# Interface changes in a minibinder against an LprI family protein

A glycine on a target helix, with no side chain of its own, leaves room for a binder valine to settle beside two target leucines. The target is a lysozyme inhibitor LprI family protein from *Paracidovorax oryzae*, possibly a single domain of it, and the binder has 84 residues.

Target: MPLKTSLLSALFALALAGGAQAAAATAAKAEAGTSDEVDCSREQTSTVGMRICASRDLERAEQELKATRQKLRKASDPGTRKALDALFKASDTYTDALCEAKTKSGEGGTLHGVALGMCLAGETRRQNQVLLDLLNRPEGS

Starting binder: MSPYSNLPASERRNFVKFSYYVSRGILKIERSGVHKDGGISEETFKELLREMLREAAKLSGIHSIRESDIERDAEIIYDDLLAQ

In silico complex, binder last:
């Protein structure tokens, strides 16, 4: 028997997990009416929109970096690949430490997740540009 | 969201994903109007917010969240939604 708690728990699972209900057209329609409706090309004035867009931007930057890292590894001999993996680990550690330091003073604020996400995305893109320069360096040899 | 300042270094960047999932949940609530439904008690709605927060932690890979942090965040979100 659906107690209010049981029905509301199912509703929260749909709202929280997004397409977790993955039921037919109904679930797809409900999911389309959520975070996908946030237009990140527009200025966001609410914390909800800001958090969504910061997270999307970080994910995009991370996907770009992952792709560049894979291309660089694939183009490299085993010895160079080992050096690259050490570089990637050091770069990730540096990015986390830098963004922790830069956003520490805002820790506990309502926009901390936004500030952290923006810092991580910016640094991820800077690392990506370094690797793109390395990958695309003319082979004058 | 200060409640999670005690996260280990390995989980701190996951807070961005946590913030995303919480915001998705809040957006769904705002658009559905369920927070204005007179058939839901305050206690029941706050429990649903706590479940939303627990699921957001699970989806974001944060395993160090304390129940006291979840309870405090649910109260804050409840108050923010009712102030609209």
């Amino acid at each position: 028997m659906p107690l209010k708690t049981s029905l509301l728990s199912a509703l929260f699972a749909l709202a929280l997990a997004g397409g977790a209900q993955a039921a037919a057209a109904t679930a797809a329609k409900a999911e389309a009416g959520t975070s996908d409706e946030v237009d990140c090309s527009r200025e966001q004035t609410s914390t909800v929109g800001m958090r969504i867009c910061a997270s999307r931007d970080l994910e995009r930057a991370e996907q770009e970096l992952k792709a560049t890292r894979q291309k660089l590894r694939k183009a490299s001999d085993p010895g160079t690949r080992k050096a690259l993996d050490a570089l990637f680990k050091a770069s990730d550690t540096y990015t986390d430490a830098l963004c922790e330091a830069k956003t520490k003073s805002g820790e506990g604020g309502t926009l901390h997740g936004v500030a952290l996400g923006m810092c991580l995305a910016g640094e991820t893109r800077r690392q990506n540009q370094v690797l793109l320069d390395l990958l695309n360096r003319p082979e004058g040899s | 969201m200060s409640p999670y300042s005690n996260l280990p270094a390995s989980e701190r960047r996951n807070f961005v994903k946590f913030s995303y999932y919480v915001s998705r949940g809040i957006l769904k609530i705002e658009r559905s109007g369920v927070h204005k439904d007179g058939g839901i008690s305050e206690e029941t709605f706050k429990e649903l917010l706590r479940e939303m927060l627990r699921e957001a932690a699970k989806l974001s890979g944060i395993h160090s969240i304390r129940e006291s942090d979840i309870e405090r965040d649910a109260e804050i979100i409840y108050d923010d939604l009712l102030a609209q």

All structures and binding effects are computed, not measured, and may be mistaken. Every change is made in the binder, and each variant is compared with the incumbent, the best design so far.

## Val16Ser, Lys28Thr, Arg31Leu

Introducing serine in place of Val16, threonine in place of Lys28 and leucine in place of Arg31 greatly decreases predicted affinity. The variant cannot be placed reliably. All three changes lie in the first helix, where Val16 packs against target Ser55, Leu58, Leu116 and Gly117, Lys28 hydrogen-bonds to the target backbone, and Arg31 pairs with target Glu37. A polar serine plausibly suits the leucines poorly, though the changes are not separated.

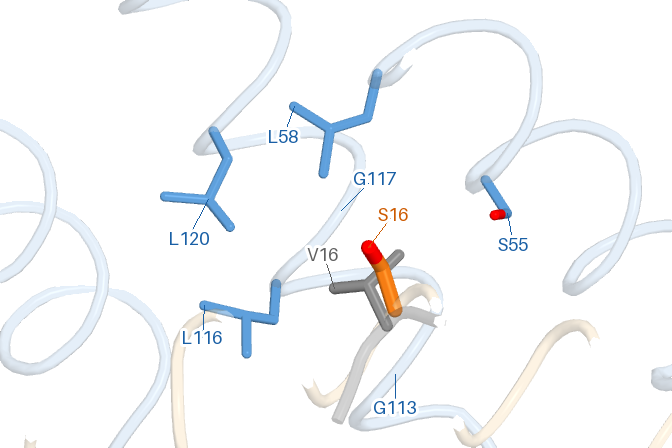
Serine in place of Val16, overlaid on the earlier pose near target Leu58, Leu116 and Gly117, with the old side chain gray, the new orange and the target blue. Throughout, dashed lines are the polar contacts of just the one model drawn; the text follows the consensus of the predictions, so the two can differ.

## Arg31Ser, Phe45Val

With serine in place of Arg31 and valine in place of Phe45, the modelled binder appears to bind just as tightly. Ser31 gives up the salt bridge to target Glu37, suggesting that it is dispensable here. Position 45, in the second helix, has no lasting target contact either way. The incumbent stays.

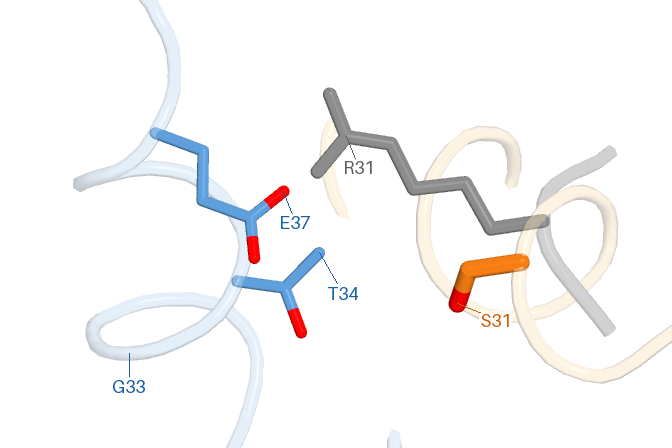
Serine in place of Arg31, near target Gly33, Thr34 and Glu37.

## Ser5Ala, Leu27Thr

The variant with alanine in place of Ser5 and threonine in place of Leu27 is predicted to bind far worse. No dependable pose emerges. Ser5, in the opening loop, only grazes target Glu107, whereas Leu27 packs against target Thr34 and Val48. Losing that hydrophobic cover is the likelier cause.

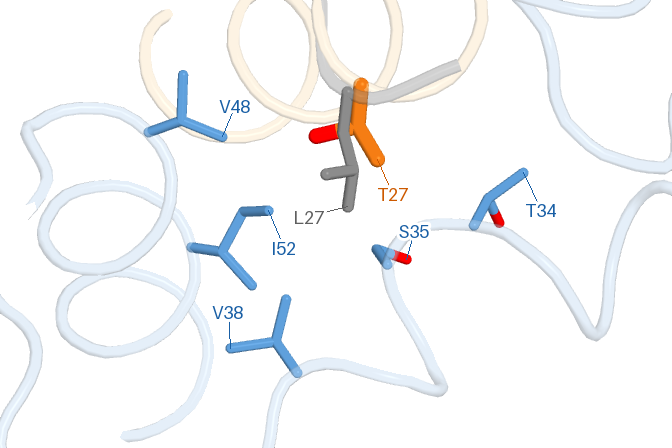
Threonine in place of Leu27, overlaid on the earlier pose near target Thr34 and Val48.

## Tyr20Glu, Arg24Leu

Introducing glutamate in place of Tyr20 and leucine in place of Arg24 greatly increases predicted affinity. Both old first-helix residues hydrogen-bond to target Ser35, and Arg24 also pairs with target Glu31. In the shifted pose, Glu20 keeps the packing on target Ile52 and Ser55, hydrogen-bonds to that serine and forms a salt bridge with target Arg56. Leu24 rests on target Ile52, and binder Lys17 gains a bridge to target Glu59. Matching charge and hydrophobic surface side by side may explain the gain. This variant becomes the incumbent.

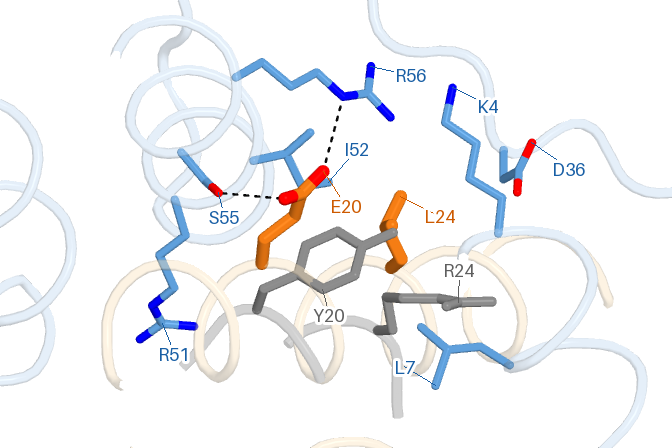
Glutamate in place of Tyr20 and leucine in place of Arg24, near target Ile52, Ser55 and Arg56.

## Arg12Lys, Tyr21Asp, Ser32Asn

With lysine in place of Arg12, aspartate in place of Tyr21 and asparagine in place of Ser32, the modelled binder appears to bind less tightly. Lys12 keeps the bridge to target Glu100 and adds one to Glu107, but loses arginine's packing. Positions 21 and 32 lose faint contacts, and binder Lys17 leaves target Glu59. The extra charge pair apparently does not compensate.

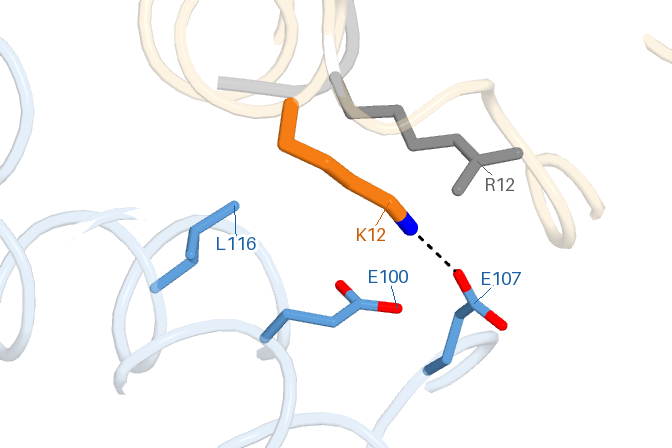
Lysine in place of Arg12, near target Glu100, Glu107 and Leu116.

## Glu51Lys, Met52Ile

The variant with lysine in place of Glu51 and isoleucine in place of Met52 is predicted to bind better. In the second helix, position 51 gives up packing on target Leu14, while position 52 moves from target Leu11 to Phe12. Binder Ile29 also reaches that phenylalanine, and binder Tyr21 meets target Leu8. A better fit to this hydrophobic stretch is one possible explanation. Both changes carry forward.

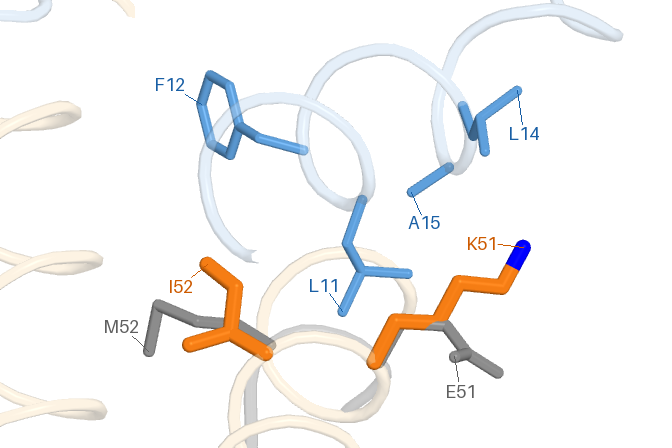
Isoleucine in place of Met52 and lysine in place of Glu51, near target Leu11, Phe12 and Leu14.

## Glu20Arg, Ile26Leu, Asp37Gln

Introducing arginine in place of Glu20, leucine in place of Ile26 and glutamine in place of Asp37 sharply decreases predicted affinity. Arg20 pairs with target Glu59, which binder Lys17 loses, and now sets a positive charge against target Arg56. Leu26 drops the packing on target Val48, while loop position 37 stays peripheral. Either first-helix change could be responsible.

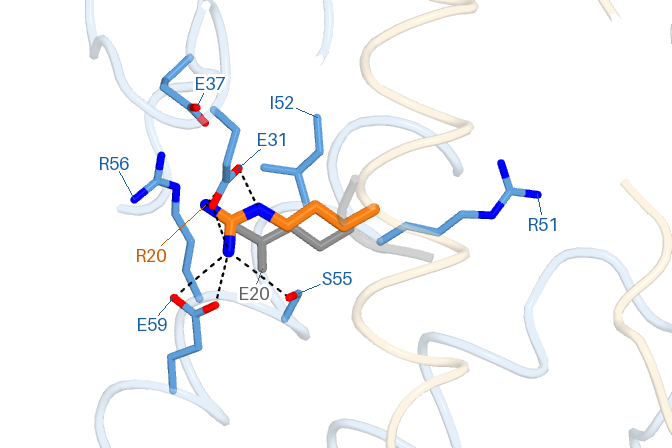
Arginine in place of Glu20, near target Ser55, Arg56 and Glu59.

## Glu20Pro, Glu55Phe

With proline in place of Glu20 and phenylalanine in place of Glu55, the modelled binder appears to bind far less tightly. Its position on the target becomes uncertain. Proline cannot reproduce glutamate's bonds to target Ser55 and Arg56, and it tends to disrupt helices. The effect of replacing binder Glu55, which lies against target Leu8 and Leu11, is unresolved.

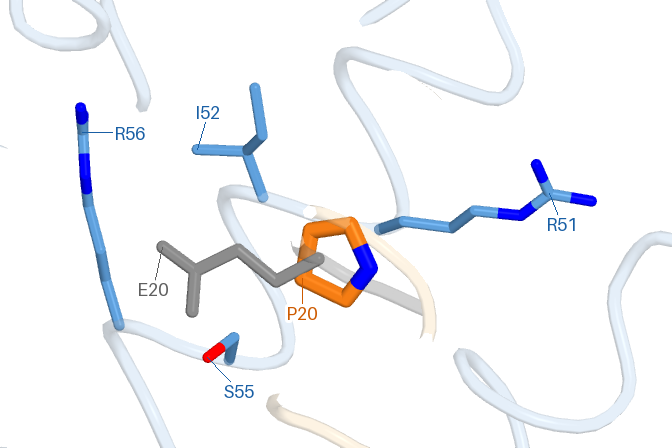
Proline in place of Glu20, near target Ile52, Ser55 and Arg56.

## Phe15Trp, Glu20Lys, Glu30Met

The variant with tryptophan in place of Phe15, lysine in place of Glu20 and methionine in place of Glu30 is predicted to bind worse. Lys20 trades the bonds to target Ser55 and Arg56 for a bridge to Glu59, again suggesting that an acid fits better. The larger Trp15 only brushes target His112 and Gly113, where phenylalanine packs. Met30 loses a marginal contact with target Val48.

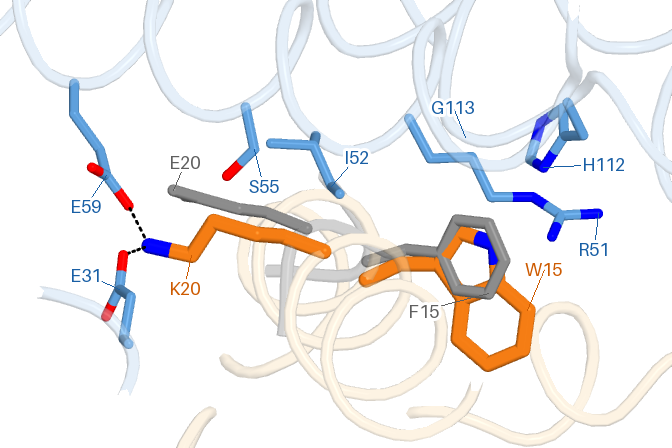
Lysine in place of Glu20 and tryptophan in place of Phe15, near target Ser55, Glu59, His112 and Gly113.

## Leu24Phe, Glu30Arg, Glu55Met

Introducing phenylalanine in place of Leu24, arginine in place of Glu30 and methionine in place of Glu55 greatly decreases predicted affinity. Phe24 leaves target Ile52 for Ser35, a poorer partner for a hydrophobic ring. Met55 loses the packing on target Leu8 and Leu11, and position 30 remains marginal. Both packing losses may contribute.

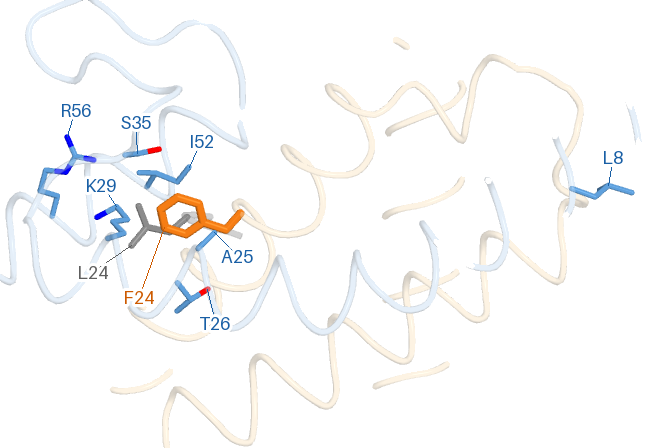
Phenylalanine in place of Leu24, near target Ser35 and Ile52.

## Phe15Leu, Leu59Phe

With leucine in place of Phe15 and phenylalanine in place of Leu59, the modelled binder appears to bind less tightly. Leu15 barely reaches target His112 and Gly113, perhaps because a flat ring fits better over glycine. In the second helix, Phe59 exchanges target Lys4 and Leu8 for Ala28, and binder Tyr21 loses the same two partners.

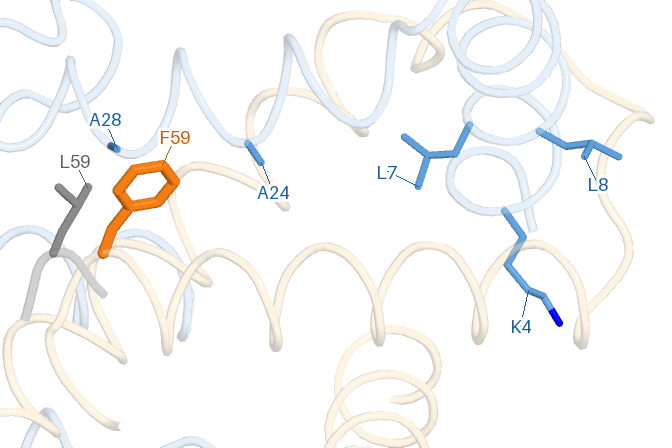
Phenylalanine in place of Leu59, near target Lys4, Leu8 and Ala28.

## Ser5Lys, Ser19Glu, Lys28Ala

The variant with lysine in place of Ser5, glutamate in place of Ser19 and alanine in place of Lys28 is predicted to bind better. Glu19, in the first helix, keeps serine's packing on target Arg51 and adds a salt bridge, a plausible source of the gain. Ala28 still touches target Thr34 but loses the hydrogen bond to target Ser9. Lys5 only grazes target Glu107, while binder Tyr4 gains contacts nearby. This is the new incumbent.

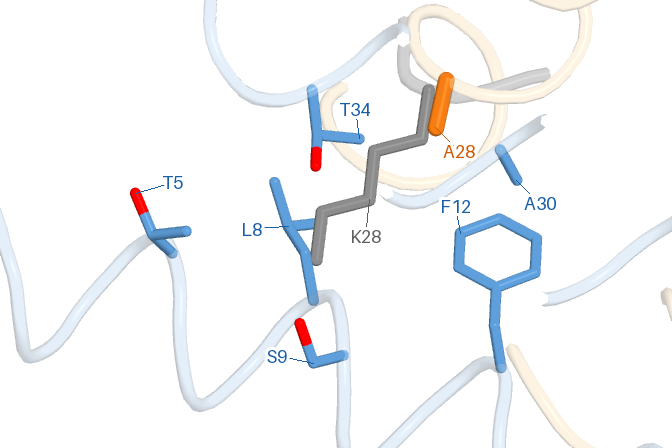
Alanine in place of Lys28, near target Ser9 and Thr34.

## Ser23Tyr, Thr44Asn

Introducing tyrosine in place of Ser23 and asparagine in place of Thr44 decreases predicted affinity. Ser23 fits against target Val48 and Ile52, whereas tyrosine keeps Val48 but swaps Ile52 for Arg51 as the pose shifts. Position 44 has no stable target contact, so excess bulk at 23 is the likelier cause.

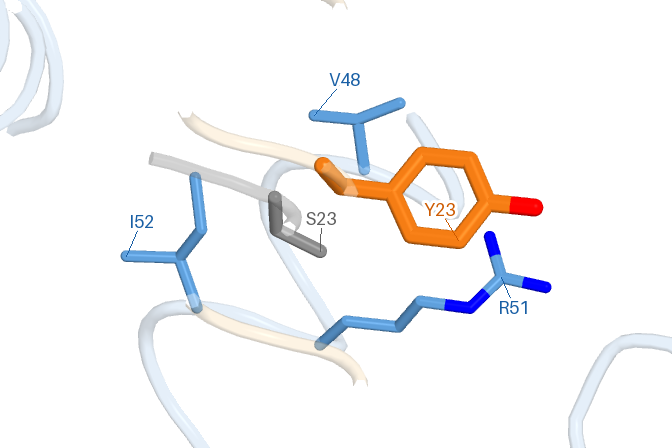
Tyrosine in place of Ser23, near target Val48, Arg51 and Ile52.

## Arg31Lys, Ser68Glu

With lysine in place of Arg31 and glutamate in place of Ser68, the modelled binder appears to bind just as tightly. Lys31 exchanges a hydrogen bond to the backbone of target Asp36 for a bridge to target Glu37, seemingly an even trade. Position 68, in the third helix, does not engage the target. Neither change is kept.

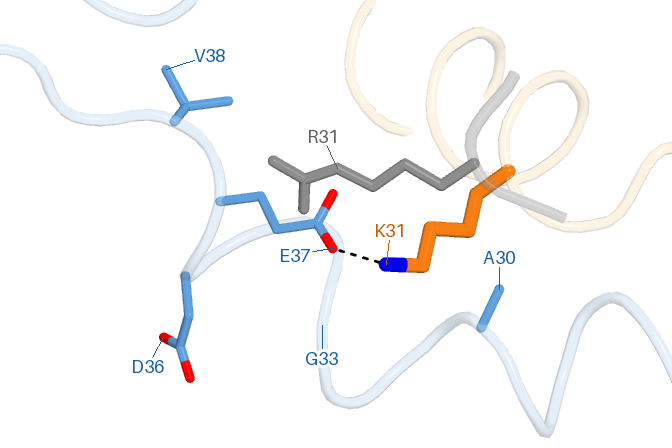
Lysine in place of Arg31, near target Asp36 and Glu37.

## Arg12His, Glu55Arg

The variant with histidine in place of Arg12 and arginine in place of Glu55 is predicted to bind better. His12 replaces the salt bridge to target Glu100 with a hydrogen bond and packs on both that residue and target Leu116. The binder's opening loop rearranges: Tyr4 loses contacts, while Ser2 and Asn6 hydrogen-bond to target Gly108 and Lys104, respectively. Arg55 keeps target Leu11 but loses Leu14. The compact ring may allow a closer fit, although its effect is not isolated. Both changes carry forward.

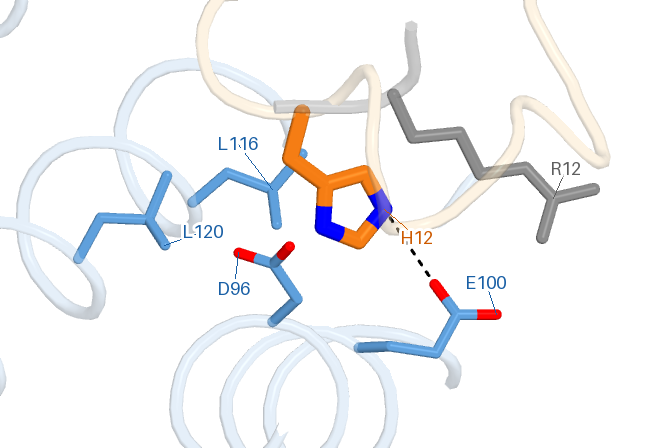
Histidine in place of Arg12, near target Glu100 and Leu116.

## His12Arg, Ser23Asp, Leu27Ile

Introducing arginine in place of His12, aspartate in place of Ser23 and isoleucine in place of Leu27 sharply decreases predicted affinity. Arg12 restores the bridge to target Glu100, but histidine's packing and the hydrogen bonds from binder Ser2 and Asn6 disappear. Asp23 pairs with target Arg51 yet puts a charge against hydrophobic Val48 and Ile52. Ile27 leaves target Val48 for Glu37. Lost packing seems to outweigh the new bridges.

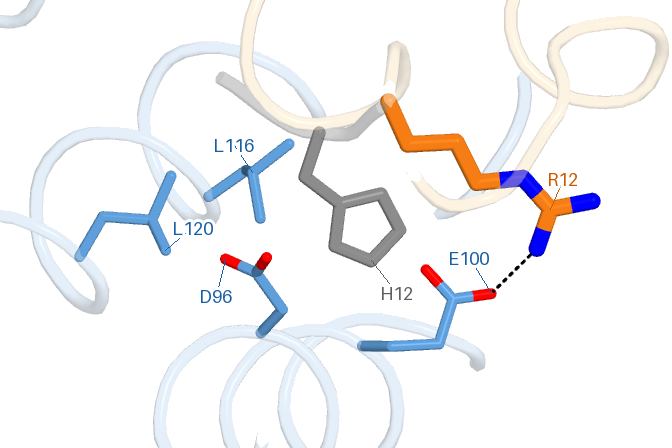
Arginine in place of His12, near target Glu100 and Leu116.

## Tyr4Phe, Glu19Ala, Arg31Lys

With phenylalanine in place of Tyr4, alanine in place of Glu19 and lysine in place of Arg31, the modelled binder appears to bind far less tightly. Ala19 touches target Arg51 but cannot pair with its charge. Phe4 gains packing on target Glu107 and His112, while binder Ser2 and Asn6 lose their hydrogen bonds. Lys31 preserves the bridge to target Glu37, pointing suspicion toward the other two changes.

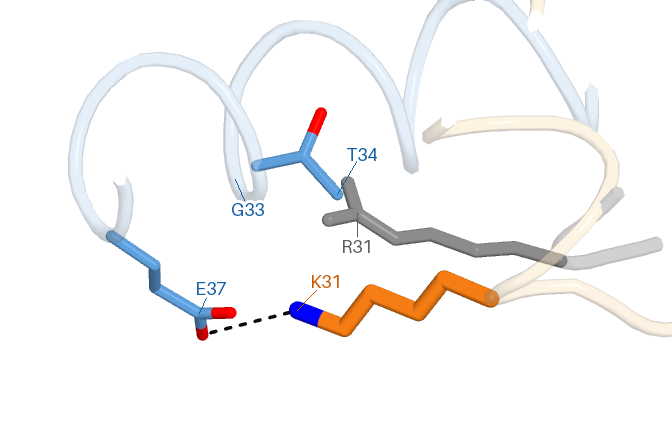
Lysine in place of Arg31, near target Gly33, Thr34 and Glu37.

## What the predictions favor

The best design is the variant that introduces His12 and Arg55. It has a confidently modelled interface and is predicted to bind far better than the starting binder.

Final binder: MSPYKNLPASEHRNFVKFEEYVSLGILAIERSGVHKDGGISEETFKELLRKILRRAAKLSGIHSIRESDIERDAEIIYDDLLAQ

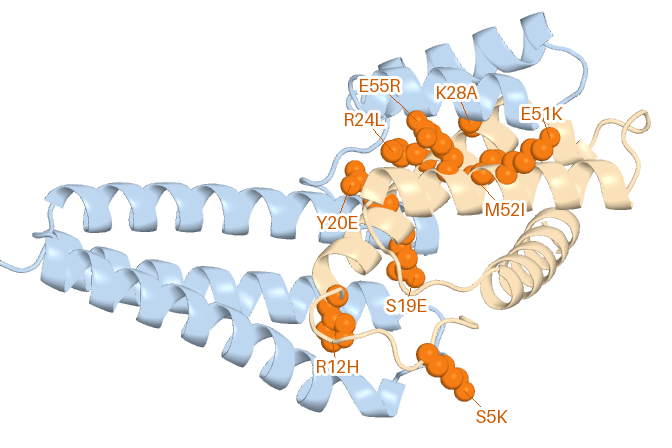
The final complex, with the target pale blue, the binder pale orange and side chains that differ from the start as orange spheres.

Because changes come in groups, preferences at single positions are inferences. The binder's first helix carries most of the interface. The predictions favor Val16 against target Leu58, Leu116 and Gly117, Phe15 over target Gly113, and aliphatic Leu24, Ile26 and Leu27 around a small Ser23 on the target's Val48 and Ile52 patch.

Beside this packing, they favor binder glutamates at 19 and 20, facing target Arg51 and Arg56. Binder Arg13 pairs with target Glu62 and Asp96, and binder Lys17 with target Glu59, though neither is varied. Histidine at 12 suits target Glu100 and Leu116, with the opening loop hydrogen-bonded nearby. Position 31 is comparatively tolerant.

The predictions disfavor small polar residues at 16 or 27, a positive charge or proline at 20, bulk or charge at 23, an aromatic ring at 24, and salt bridges gained at the expense of close packing.